Designing a minibinder against a LacI family regulator

A binder that covers hydroxyl groups and exposed backbone must replace the hydrogen bonds they made with water, while also fitting the nonpolar surface beside them. That was the problem at this site on a LacI family DNA-binding transcriptional regulator from Desulfobulbales. All structures and binding effects described here were predicted by a model, and experiments might show something different.

Target sequence: MSDFWLEILRRQAEANGRSTVARELGVSASTISLVLADKYPAATDSIEARVMAIYGRDGLIHCPELGEVTPATCVACWERAHKIGVRCGNPATIRLHKACMKCDLRK

Starting binder, 69 residues: SNSKLSKKEIKELFEDLSDMLQNGTDMEEIEAIFKALEKNIADPDQKKALKEFKKNGPDDLEKILKILD

Backbone model:
């Protein structure tokens, strides 16, 4: 039987490109290719969890700070928070960055 | 599956490994990519490329890719 999360992953890679999906999931593009080719030689449990959390709700993520956002918006905020941190910016930005630093989505 | 990775796919694995090593990626993912290379490398040039990459790391990516040509 085909796995539902792999079909989701395949559709995302076809629609938006392997590199985009890799960035949004927080893995390498090669990991995406190996998983889709059934050649990834390690457990895929964390990759499956990320696929379902990020893509499994009709392409929208519920962010406590931003509401319903796309994976592209989410990963951009996640990356900015981890680069800049929580000591710069206006109060709303600091609050968002603190939330991203605590977020389990890409753990 | 028994199909081996193409030359292009092997080069992409080395390129991604170089990026992953420079960017502090999770070691479990790095190890999985190395294992995938070991499992799917078929010819002497690919084996030489892996040996050189393990020895010299990502700093010599250009030389690694030339071996694969």
């Amino acid at each position: 039987m085909s796995d539902f999360w792999l079909e989701i992953l395949r559709r995302q890679a076809e629609a938006n490109g392997r590199s985009t999906v890799a960035r949004e999931l927080g893995v390498s593009a090669s990991t995406i290719s190996l998983v889709l080719a059934d050649k990834y030689p390690a457990a895929t449990d964390s990759i499956e969890a990320r696929v379902m959390a990020i893509y499994g709700r009709d392409g929208l993520i519920h962010c406590p700070e931003l509401g319903e956002v796309t994976p592209a918006t989410c990963v951009a905020c996640w990356e900015r928070a981890h680069k800049i941190g929580v000591r710069c910016g206006n109060p709303a930005t600091i609050r968002l960055h603190k939330a991203c630093m605590k977020c389990d989505l890409r753990k | 599956s028994n199909s081996k990775l193409s030359k292009k796919e092997i080069k992409e694995l080395f390129e991604d490994l170089s990026d992953m090593l420079q960017n502090g990626t999770d070691m479990e993912e790095i190890e999985a990519i190395f294992k995938a290379l070991e499992k799917n490398i078929a010819d002497p040039d690919q084996k030489k490329a892996l040996k050189e990459f393990k020895k010299n790391g990502p700093d010599d990516l250009e030389k690694i890719l030339k071996i694969l040509d």

The target site comprised a serine-rich stretch from Val27 to Leu34, a loop from Lys39 to Ala42, and Arg18. Each step mutated the working design, meaning the best binder so far, and was compared with it.

Step 1. M20T+E29A+I33L replaced Met20, which lay against target Ser28, and Ile33, which lay against target Ser30. It also removed Glu29, which touched target Val27 and hydrogen-bonded to Thr31 and to the side chain and backbone of Ser28. The variant was far inferior by the score and could not be placed reliably on the target. Lost hydrogen bonds were a plausible cause, although no mutation was isolated.

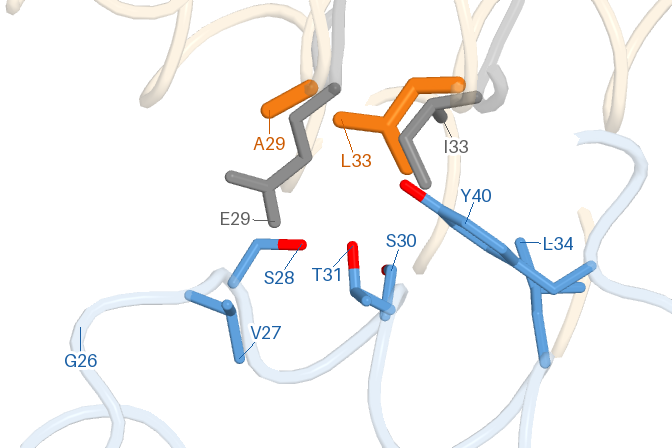
E29A and I33L overlaid on the earlier pose near target Ser28, Ser30 and Thr31, with old side chains gray, new ones orange and target residues blue. Throughout, dashed lines are the polar contacts of just the one model drawn; the description keeps to bonds found in a majority of the models.

Step 2. E12A+E29Y+K35Y altered Glu12, salt-bridged to target Arg18, the hydrogen-bonding Glu29, and Lys35, which rested on target Pro41. Predicted binding was much weaker. No dependable binding mode emerged, perhaps because tyrosine could not stand in for the carboxylate at position 29.

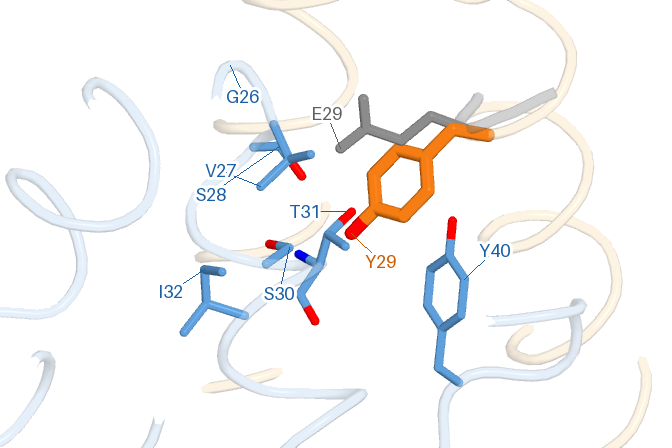
E29Y overlaid on the earlier pose beside target Val27, Ser28 and Thr31.

Step 3. S3N+E29A+A32V changed Glu29 along with Ser3, which had a backbone hydrogen bond with target Lys39, and Ala32, which touched target Tyr40 and Pro41. By the score, this was far inferior. Its placement was uncertain, and suspicion again fell on the loss of Glu29.

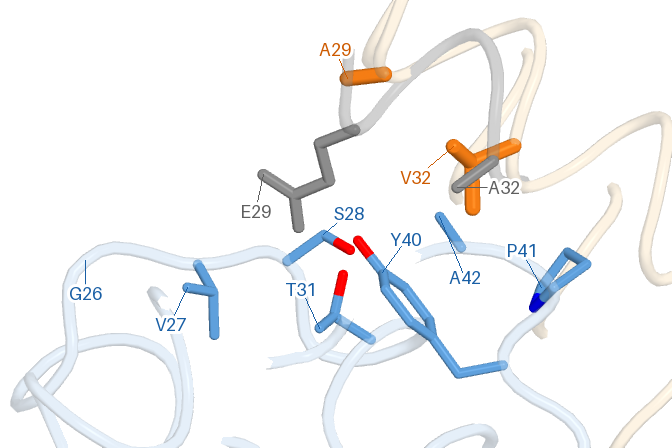
E29A and A32V with target Ser28, Thr31, Tyr40 and Pro41.

Step 4. I33V trimmed one carbon from the isoleucine that contacted target Ser30. The variant was predicted to bind more weakly. Without a reliable complex to inspect, looser packing was only a possible explanation.

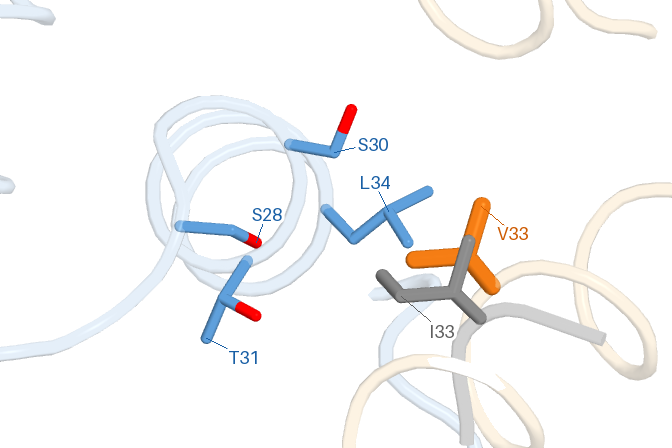
I33V near target Ser30, Thr31 and Leu34.

Step 5. K4P+K39Q+K63A replaced three binder lysines, none in steady contact with the target. The result was superior by the score and became the working design. Binder Gln39 only grazed target Pro41, and Pro4 and Ala63 made no lasting contact, so the contacts did not explain the gain. Less positive charge may have suited a site bearing arginine and lysine.

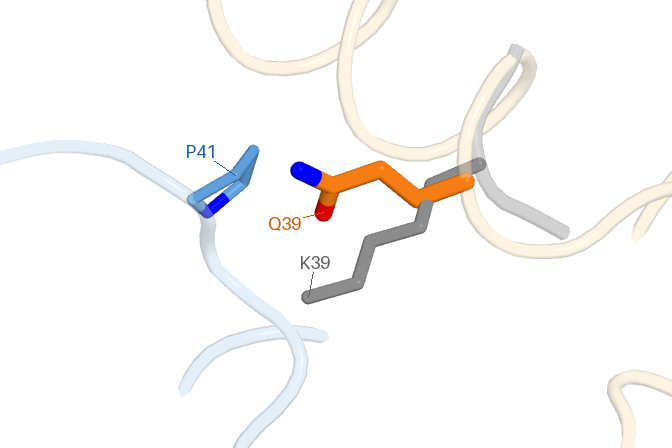
The binder's K39Q beside target Pro41.

Step 6. S1Q+E29T+N40W changed Ser1, which brushed target Lys39, Asn40, which hydrogen-bonded to that lysine, and Glu29, the partner of target Ser28 and Thr31. Much weaker binding was predicted, with no trustworthy arrangement of the chains. Threonine probably lacked glutamate's reach, though the bulky tryptophan could also have mattered.

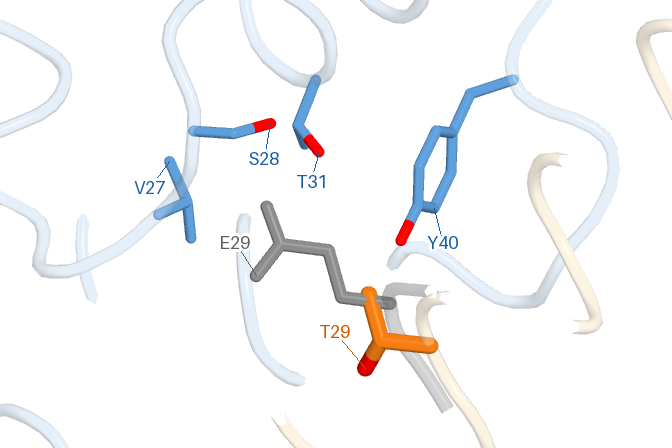
E29T overlaid on the earlier pose near target Val27, Ser28 and Thr31.

Step 7. D16E lengthened the aspartate that hydrogen-bonded to the backbone and side chain of target Ser30. It proved inferior by the score. Glu16 kept those bonds, added one to the backbone of target Ala29, and touched Ser28 and Ala29. Extra contacts were therefore no guarantee of improvement, possibly because a more flexible side chain costs more to hold still.

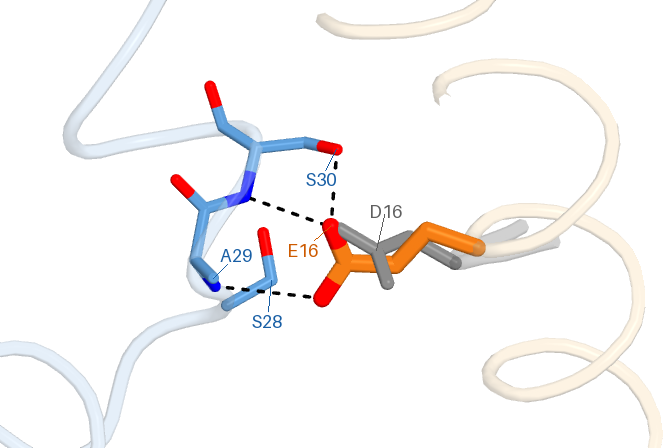
D16E with target Ser28, Ala29 and Ser30.

Step 8. M20Y put an aromatic ring in place of the methionine lying against target Ser28. The variant was predicted to bind far more weakly. Tyr20 retained that contact and hydrogen-bonded to the serine's backbone, so the contacts left the drop unexplained. A rigid ring may have fitted less comfortably than pliable methionine.

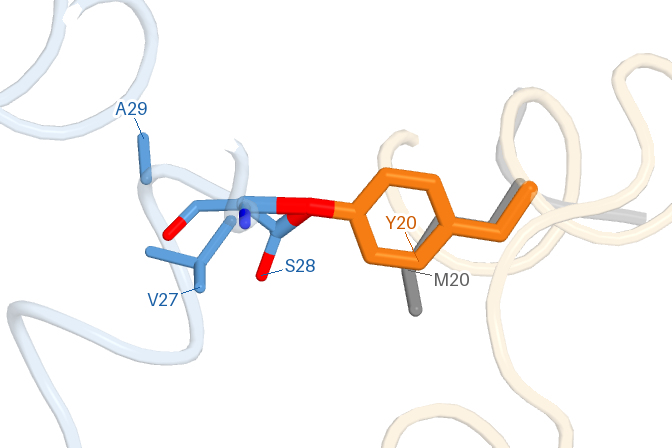
M20Y beside target Val27, Ser28 and Ala29.

Step 9. E12K reversed the charge of the glutamate paired with target Arg18. The score was essentially unchanged, and the working design kept Glu12. Lys12 lacked the salt bridge but made a backbone hydrogen bond with target Ser30. Either the bridge contributed little, as is common for exposed ion pairs, or the new bond compensated.

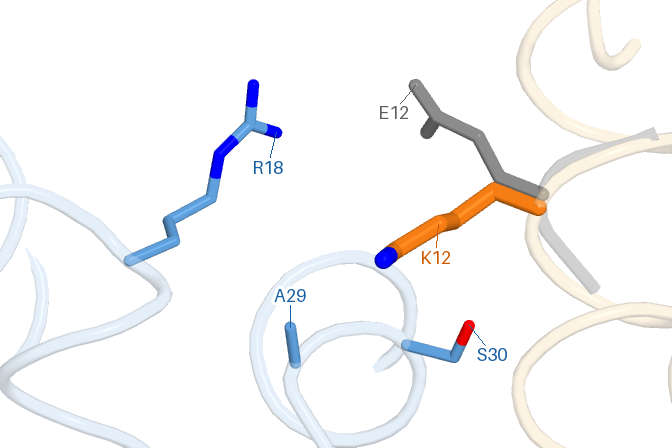
E12K with target Arg18, Ala29 and Ser30.

Step 10. N2D+E29D+A32M changed Asn2, which skimmed target Lys39, Glu29, bonded to target Ser28 and Thr31, and Ala32, which sat against target Tyr40. The combination was far inferior by the score. Asp2 remained marginal, while Met32 spread across target Tyr40, Pro41 and Ala42. Binder Asp16 gained a salt bridge to target Arg18, and Asn40 traded its hydrogen bond with target Lys39 for packing. Asp29 only brushed target Ser28, and its missing hydrogen bonds probably outweighed any gains.

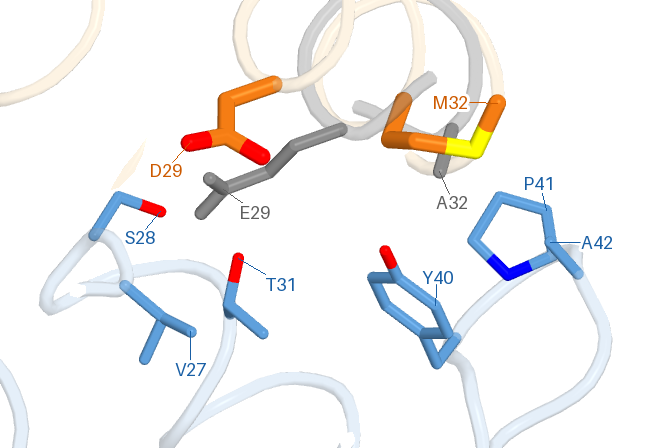
E29D and A32M near target Ser28, Thr31, Tyr40 and Pro41.

Step 11. E29D alone shortened the glutamate that engaged target Val27, Ser28 and Thr31. Predicted binding weakened sharply. Asp29 lost all those interactions and merely grazed target Tyr40. Because the charge was preserved, this comparison suggested that the carboxylate needed glutamate's full length to reach its partners.

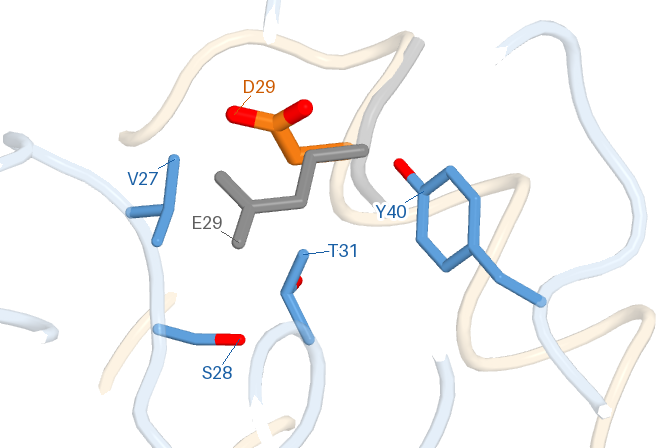
E29D with target Val27, Ser28, Thr31 and Tyr40.

Step 12. L13F+D16Q+M20Q reworked the binder's first helix, where Leu13 touched target Ser30 and Leu34, Asp16 hydrogen-bonded to target Ser30, and Met20 met target Ser28. The score marked it as far inferior, and no credible complex was obtained. Losing the Asp16 carboxylate may have hurt, but the three effects could not be separated.

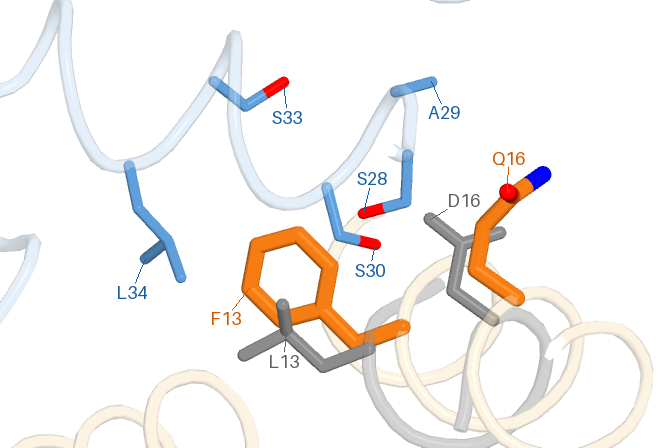
L13F and D16Q near target Ala29, Ser30 and Leu34.

Step 13. A32Y enlarged the alanine next to target Tyr40. This variant was predicted to bind more weakly. Tyr32 covered target Tyr40, Pro41 and Ala42, as methionine had in step 10, and binder Glu29 and Asn40 gained packing. The contacts offered no clear cause, though extra bulk may have disturbed the seating of the helix.

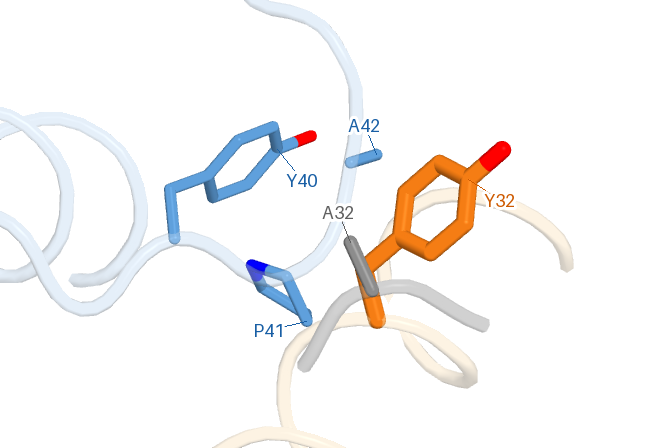
A32Y against target Tyr40, Pro41 and Ala42.

Step 14. N40D placed a negative charge where asparagine had hydrogen-bonded to target Lys39. The outcome was inferior by the score. Asp40 touched that lysine and formed a salt bridge with it, but binder Ile33 lost contact with target Ser30. The ion pair perhaps failed to repay the lost packing and the cost of shedding water.

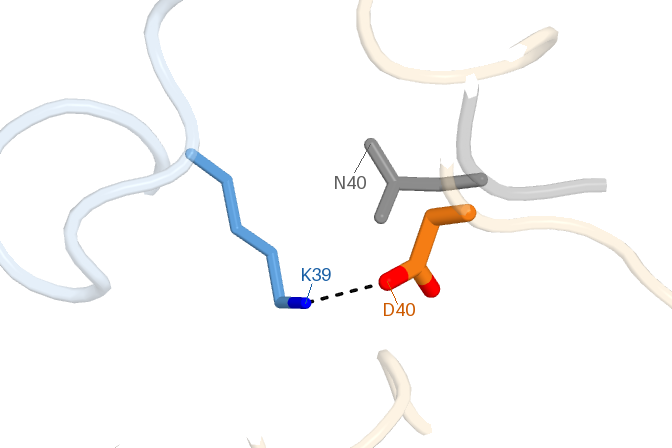
N40D beside target Lys39.

Step 15. S1Q+L13N+M20H replaced Ser1, lightly touching target Lys39, Leu13, against target Ser30 and Leu34, and Met20, against target Ser28. Binding was predicted to be much weaker. The binder's position was unresolved, possibly because two nonpolar contact residues had become polar at once.

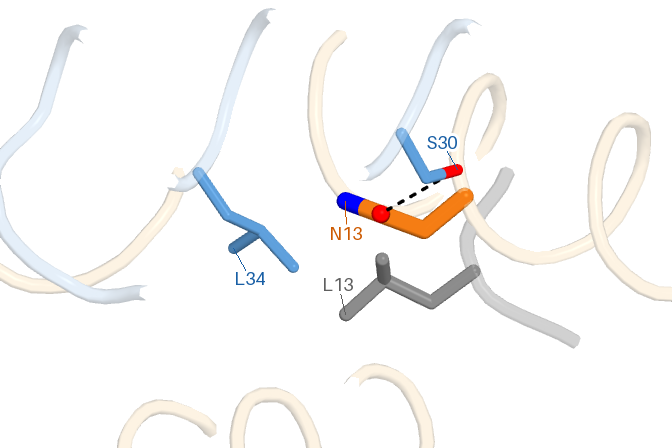
L13N with target Ser30 and Leu34.

Step 16. L13H introduced an imidazole ring where leucine had touched target Ser30 and Leu34. The variant was predicted to bind more tightly and became the working design. His13 preserved both contacts and added a hydrogen bond to Ser30. Binder Ile33 now reached target Leu34, while Asn40 exchanged its hydrogen bond with target Lys39 for packing. Histidine seemed to suit the boundary between a hydroxyl and a nonpolar side chain. Phenylalanine and asparagine had been tried here only alongside other mutations, so they allowed no clean comparison.

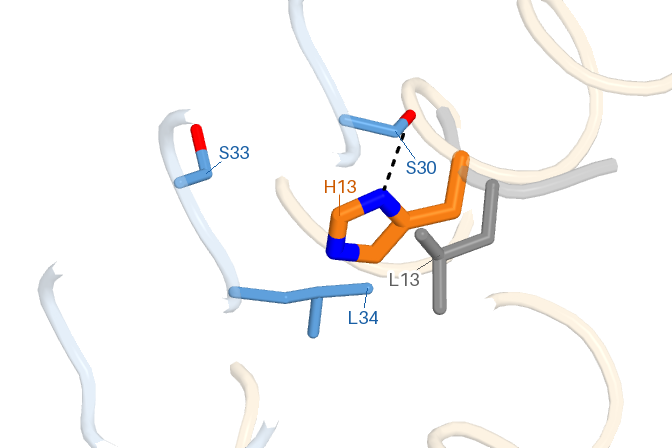
L13H with target Ser30, Ser33 and Leu34.

The best design overall carried K4P+L13H+K39Q+K63A. It was far superior to the start by the score, and its interface was modelled with confidence.

Final sequence: SNSPLSKKEIKEHFEDLSDMLQNGTDMEEIEAIFKALEQNIADPDQKKALKEFKKNGPDDLEAILKILD

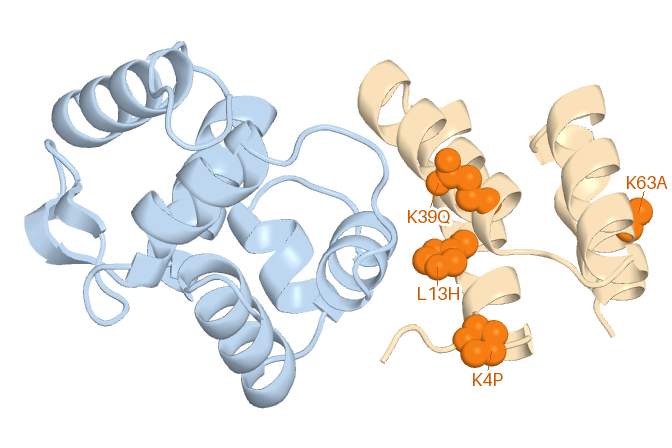
The whole final complex, with the target pale blue, the binder pale orange and side chains differing from the start as orange spheres.

The predictions favored a binder that met target Ser28, Ser30 and Thr31 with precisely placed hydrogen-bonding groups: glutamate at binder position 29, aspartate at 16 and histidine at 13. Around these, they preferred methionine to tyrosine at 20, isoleucine to valine at 33, alanine to tyrosine at 32 and neutral asparagine to aspartate at 40. Position 12 tolerated either charge, and replacing three peripheral lysines helped as a group. The changes to avoid, by these predictions, were shortening or otherwise replacing Glu29, lengthening Asp16, and adding bulk at 20 or 32 merely to gain contacts.